The target, an ASCH domain-containing protein from a Verrucomicrobiota bacterium, had the sequence: MRTFLRRSKDATLAFTARVASNRWLKGIGEMTELSIDTKRRRVRVRLELLGEAEPIEVDITKYSLKNKESAARLTIEEATASREWLAVALREFVVGRTIDLPAKAGTLLKLLT

The binder, a nanobody, began as: QVQLQESGGGLVQAGGSLRLSCAASGSISGIIGTGWYRQAPGKQRELLASIFGDGNTNYADSVKDRFTISRDNAKNTVYLQINSLKPEDTAVYYCNSLKLGRDFGFDDYWGQGTQVTVSS

Structure prediction before any mutation:
Amino acid sequence: MRTFLRRSKDATLAFTARVASNRWLKGIGEMTELSIDTKRRRVRVRLELLGEAEPIEVDITKYSLKNKESAARLTIEEATASREWLAVALREFVVGRTIDLPAKAGTLLKLLT
Amino acid sequence: QVQLQESGGGLVQAGGSLRLSCAASGSISGIIGTGWYRQAPGKQRELLASIFGDGNTNYADSVKDRFTISRDNAKNTVYLQINSLKPEDTAVYYCNSLKLGRDFGFDDYWGQGTQVTVSS
């Protein structure tokens, strides 16, 4: 696969995810960075929360994605965080768990995966 | 509510070109991407091209050498330039816009379509 086409799709997927996340974060903080590397299956996130002096960074260092006909199943396999409490929470409640992505995330988003 | 209006279809001879327009109106804030689809009689609707708010474009392999998607933000209009047309391009062409919903969901909005007919 051509590297520049994959990086363009990854950038658009990240853009979409960040915009959606920031709508949810309204009044709480802002996601100032989201990057996705679908070749290496890594995601990096930077959050700036109201009242916090330091940003929060989360690195999903390994994920897997298994496609079904109309849906996808995401498993976060390895993750780290810049705050110890969050790293513990991710390890206890998120890592190793399978999450069903919405069956219909819009027809345009299927082009990006 | 978002309303999408396609235009620019018609009858054209093989080898010709058309520019399709998808004009968006209504509550267009929060549209993150627009795509062009086509559906020939008896066939499934297929995605041809898309353009997202970050400016990135994507094309189906079958059309990437002949079709170009672009956006005019001042007019809230997305264009599909379709060149070197072949009889097999005959179809109804639809635009679709993806808008952020009130939560984490997404809403699809569709136009009514514009007919493209390519004669030999």

The site comprised two mainly helical stretches of the target, R6 to W24 and P102 to T113, where hydrophobic side chains lay among basic and small polar ones. Residues are numbered sequentially along each chain, without an antibody scheme. All structures and effects described here are computed predictions, untested by experiment. Each variant was made from, and compared with, the best design so far, termed the reference.

The first variant swapped N to L at position 96 in CDR3. The asparagine's contacts were unknown, since the starting design could not be placed reliably on the target. Predicted binding was essentially unchanged, and the added hydrophobicity left the placement unresolved.

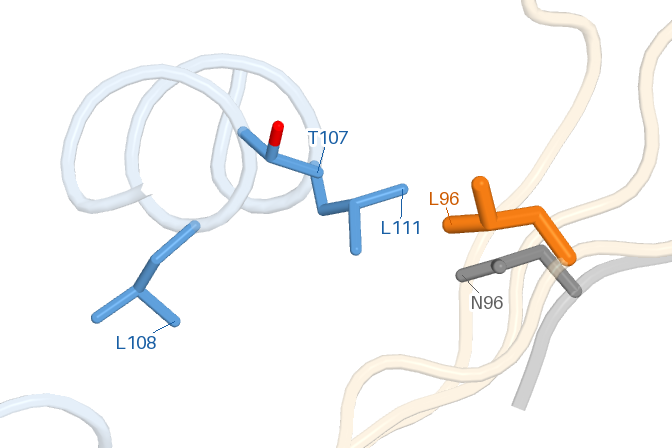
N to L at position 96, with the old side chain gray, the new one orange, and target T107, L108 and L111 blue. The close-ups each come from a single predicted structure, whose polar contacts are dashed; a bond that most other predictions lack is treated as absent in the text.

Also in CDR3, F to S at position 104 replaced a ring whose partners were equally uncertain. The predicted effect was negative. Losing nonpolar surface may have mattered, but no dependable structure supported an explanation.

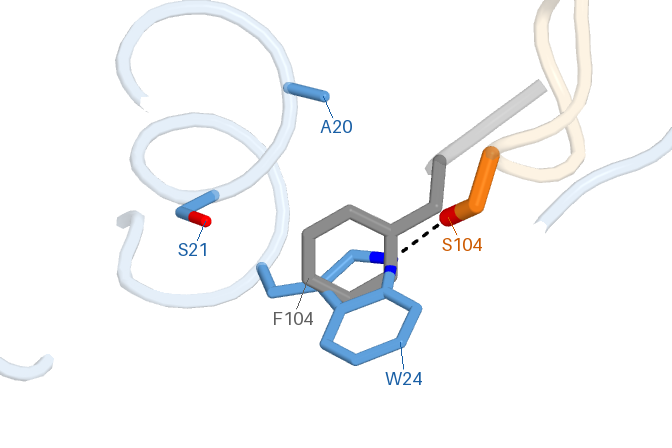
F to S at position 104, beside target A20, S21 and W24.

The next variant combined G to A at position 33 in CDR1 with F to P at position 104, neither having defined contacts beforehand. Predicted binding was greatly improved, and both swaps entered the reference. Binder P104 now rested against target W24, while binder A33 only grazed target L111. Both swaps restrict backbone freedom and may have steadied the loops, although this comparison could not separate them.

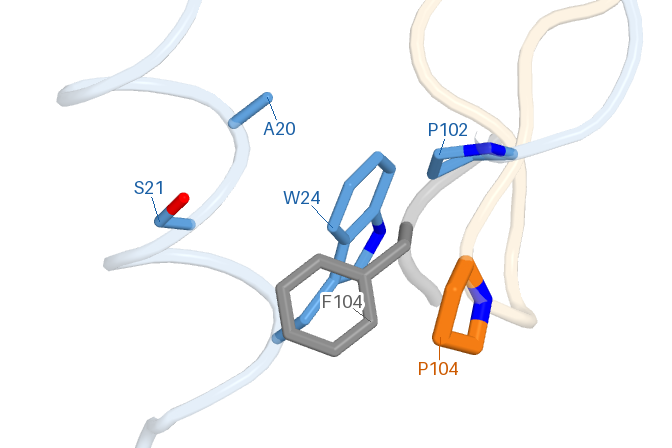
F to P at position 104, with target A20, S21, W24 and P102.

In CDR2, N to Y at position 56 replaced a residue hydrogen-bonded to target S8 and T12. The predicted effect was positive, and the swap was carried forward. The tyrosine lay against target R7, S8, K9, T12 and L112 and hydrogen-bonded to the L112 backbone. Bridging both stretches of the site probably outweighed the contacts lost elsewhere, including that of binder I32 with target T16.

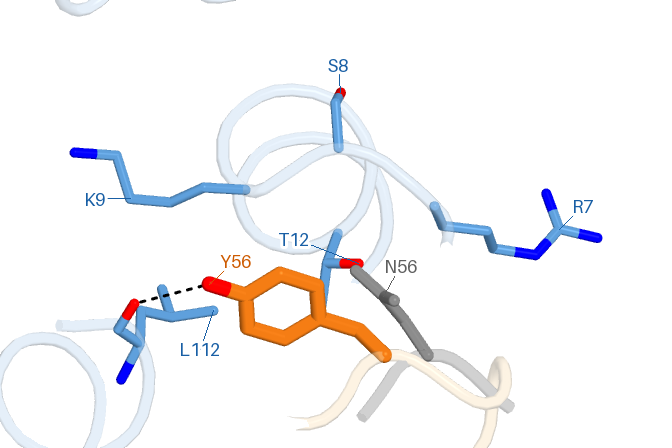
N to Y at position 56, among target R7, S8, K9, T12 and L112.

N to S at position 58 in CDR2 was paired with L to T at position 100 in CDR3. The asparagine had hydrogen-bonded to the backbone of target T113, and the leucine had touched target A20 and R23. Predicted binding stayed about level, leaving the reference in place. Both smaller residues made only marginal contact, perhaps offset by gains such as a salt bridge between binder D54 and target R7.

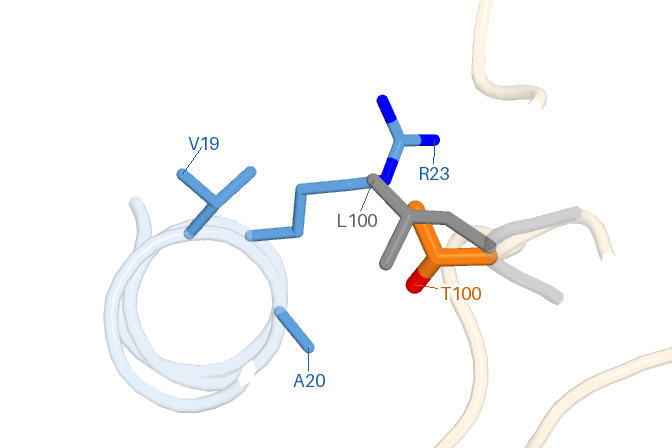
L to T at position 100, near target V19, A20 and R23.

Y to K at position 56 exchanged the ring that spanned target T12 and L112 for a flexible cation. Predicted binding was sharply reduced. The nanobody sat differently, and the lysine found no lasting partner. Lost packing and repulsion from target R7 and K9 were both plausible causes.

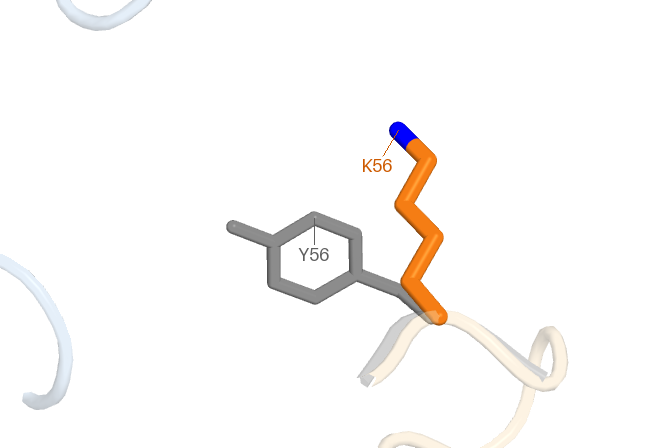
Y to K at position 56, with the old binder laid onto the new pose and no target residue near enough to draw.

P to H at position 104 altered the residue resting on target W24. The predicted effect was neutral, and proline was retained. Histidine met the same tryptophan, suggesting that either ring could serve.

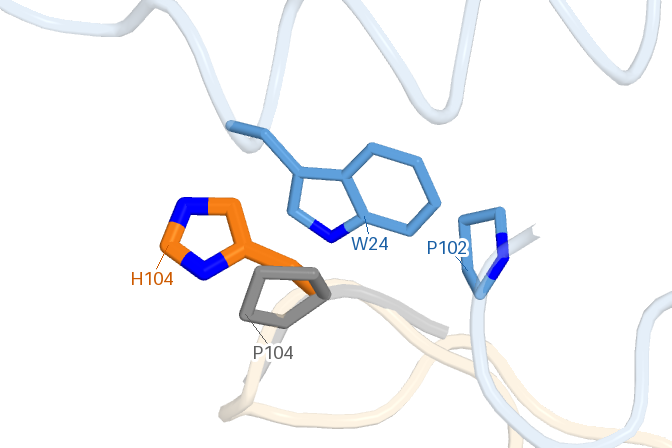
P to H at position 104, beside target W24 and P102.

F to L at position 52 concerned a CDR2 residue nestled among target T12, L108, L111 and L112. The predicted effect was strongly negative, and no reliable complex emerged. Leucine is also hydrophobic, so the size and flat shape of phenylalanine probably mattered.

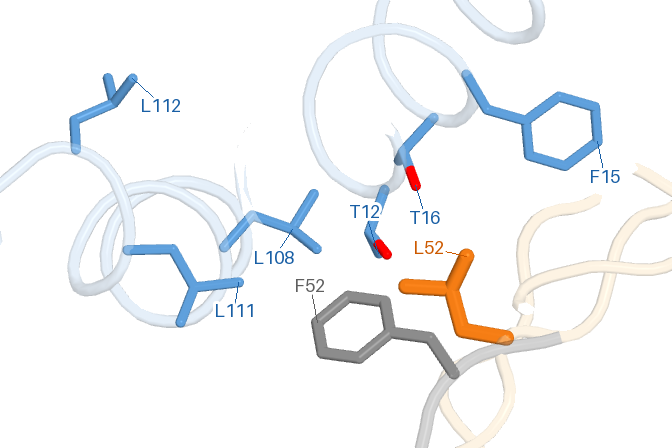
F to L at position 52, with target T12, F15, T16, L108, L111 and L112.

F to Y at position 52, in that same leucine patch, was combined with G to I at position 55, which had skimmed target R6. Predicted binding was greatly reduced, and the nanobody's placement became uncertain. Burying a hydroxyl or forcing a branched residue into the loop could each have been responsible.

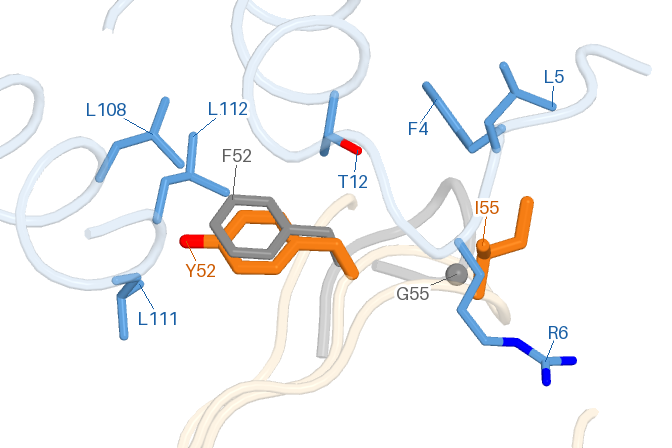
F to Y at position 52 and G to I at position 55, with target residues including R6, T12, L108, L111 and L112.

Another variant joined D to E at position 54 in CDR2 with D to N at position 108 in CDR3. The first aspartate had hydrogen-bonded to target R7 and T12, and the second had formed a salt bridge with target K104. Predicted binding was about unchanged, and neither swap was kept. The glutamate moved against target F15, while the asparagine held target K104 through a hydrogen bond. New CDR3 contacts with target W24 may have compensated for any loss.

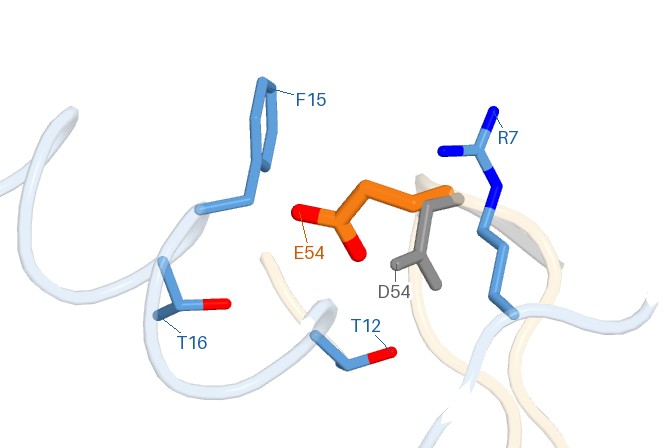
D to E at position 54, near target R7, T12, F15 and T16.

D to W at position 108 put a large aromatic in place of the charged partner of target K104. Predicted binding fell steeply, with no trustworthy arrangement remaining. Because asparagine had been tolerated in the preceding pair, bulk or loss of the polar contact seemed a likelier cause than charge alone.

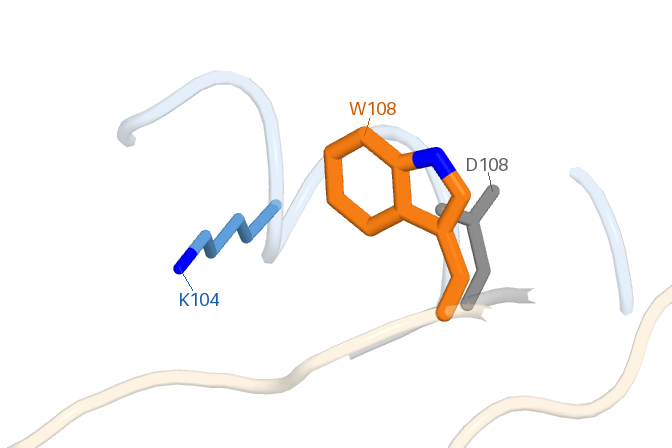
D to W at position 108, beside target K104.

I to Y at position 32 in CDR1 accompanied F to W at position 106 in CDR3. The isoleucine had brushed target T16 and L108, while the phenylalanine had lain against target T16, A20, K104, A105 and L108. The predicted effect was strongly negative. Yet tryptophan kept those partners and tyrosine reached target V19, so the contacts did not explain the result.

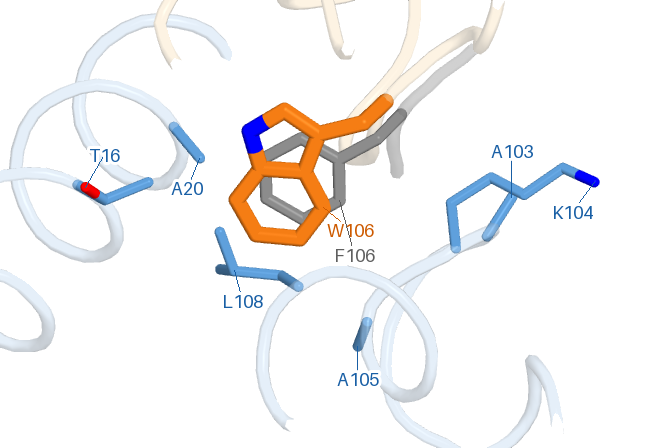
F to W at position 106, among target T16, A20, A103, K104, A105 and L108.

N to L at position 58 and F to Y at position 106 together altered the partner of target T113 and the ring between target A20 and L108. Predicted binding was much reduced. The nanobody shifted, with tyrosine against target A11 and F15 and leucine just reaching F15. Either a lost hydrogen bond or a poorly accommodated hydroxyl might have displaced it.

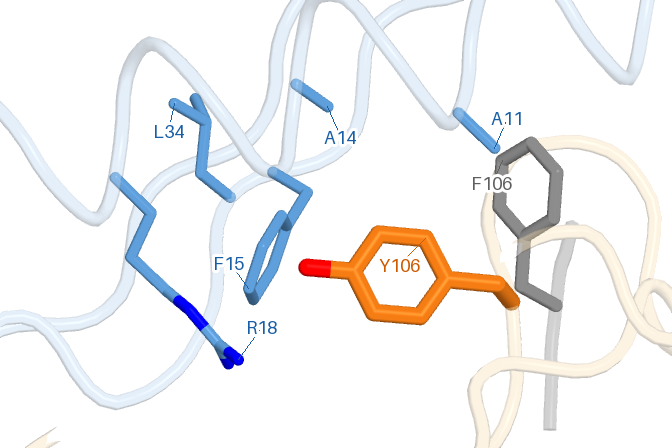
F to Y at position 106, with the old binder laid onto the new pose near target A11, A14, F15, R18 and L34.

F to M at position 106 changed that same ring alone. Predicted binding hardly moved, and phenylalanine stayed. Methionine lost target T16 and A20 but kept K104, A105, L108 and a backbone hydrogen bond to A103, suggesting that a flexible nonpolar chain sufficed.

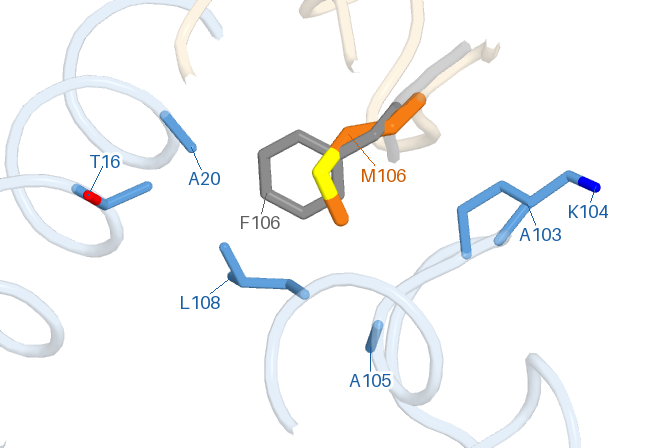
F to M at position 106, with target T16, A20, A103, K104, A105 and L108.

P to F at position 104 restored the starting residue where proline had met target W24. The predicted effect was neutral, so the reference stood. Phenylalanine touched target W24 and P102. Proline thus appeared dispensable, hinting that binder A33 had mattered in the earlier pair, although binder Y56 was now present too.

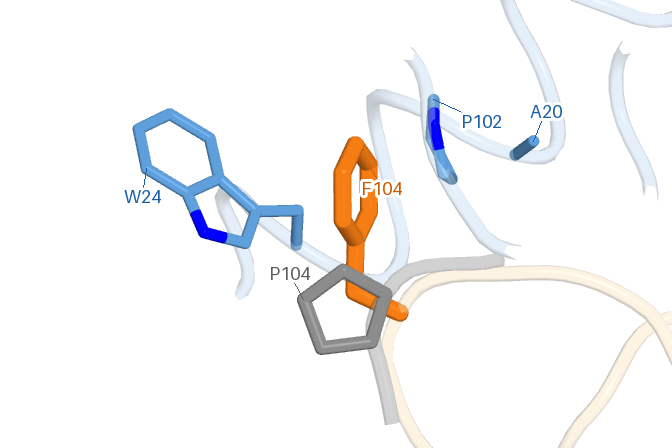
P to F at position 104, near target A20, W24 and P102.

L to F at position 100 enlarged the residue lying on target A20 and R23. Predicted binding was improved, and this variant became the reference. The ring kept both partners and added target T16 and V19, probably covering the helix face more fully. Elsewhere, binder D54 gained a salt bridge with target R7, though this had also appeared in neutral variants.

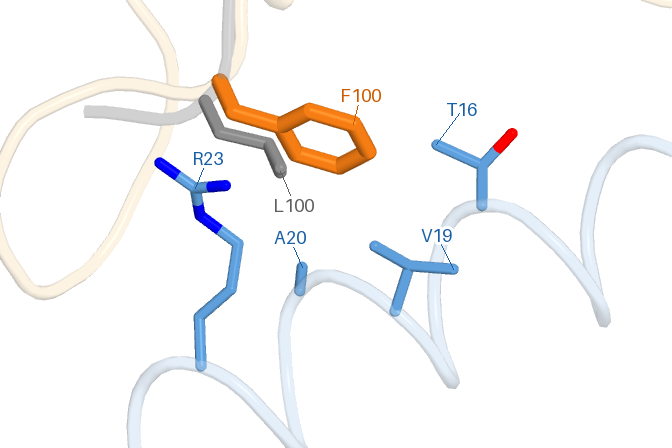
L to F at position 100, against target T16, V19, A20 and R23.

The best design overall carried A33, Y56, F100 and P104, with a confidently modelled interface and predicted binding greatly improved over the start. Its sequence was: QVQLQESGGGLVQAGGSLRLSCAASGSISGIIATGWYRQAPGKQRELLASIFGDGYTNYADSVKDRFTISRDNAKNTVYLQINSLKPEDTAVYYCNSLKFGRDPGFDDYWGQGTQVTVSS

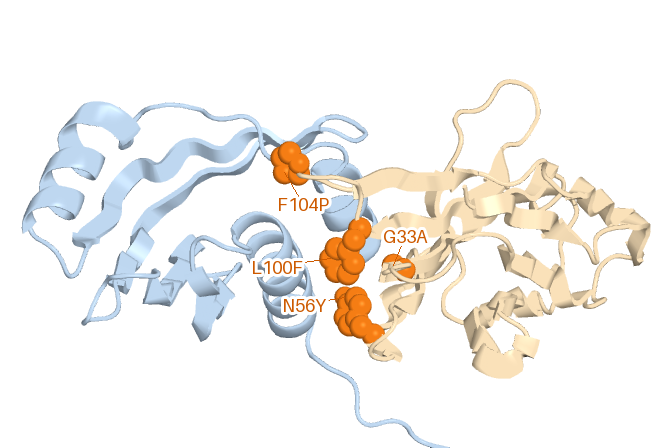
The whole final complex, with the target pale blue, the binder pale orange and side chains differing from the start as orange spheres.

The predictions favored a binder that covered both helical stretches with well-fitted hydrophobic side chains. These were phenylalanine at position 52 on the target's leucine patch, a bridging tyrosine at 56, phenylalanine at 100 along the helix, and phenylalanine or methionine at 106. Polar binder residues at 54, 58 and 108 complemented target R7, T113 and K104, respectively. With alanine at 33, position 104 accepted proline, histidine or phenylalanine against target W24. The predictions argued against leucine at 52, lysine at 56, serine at 104 and tryptophan at 108. Larger or hydroxyl-bearing rings at 52 and 106 also warranted caution, as did the accompanying swaps at 32, 55 and 58, although these were disfavored only in pairs.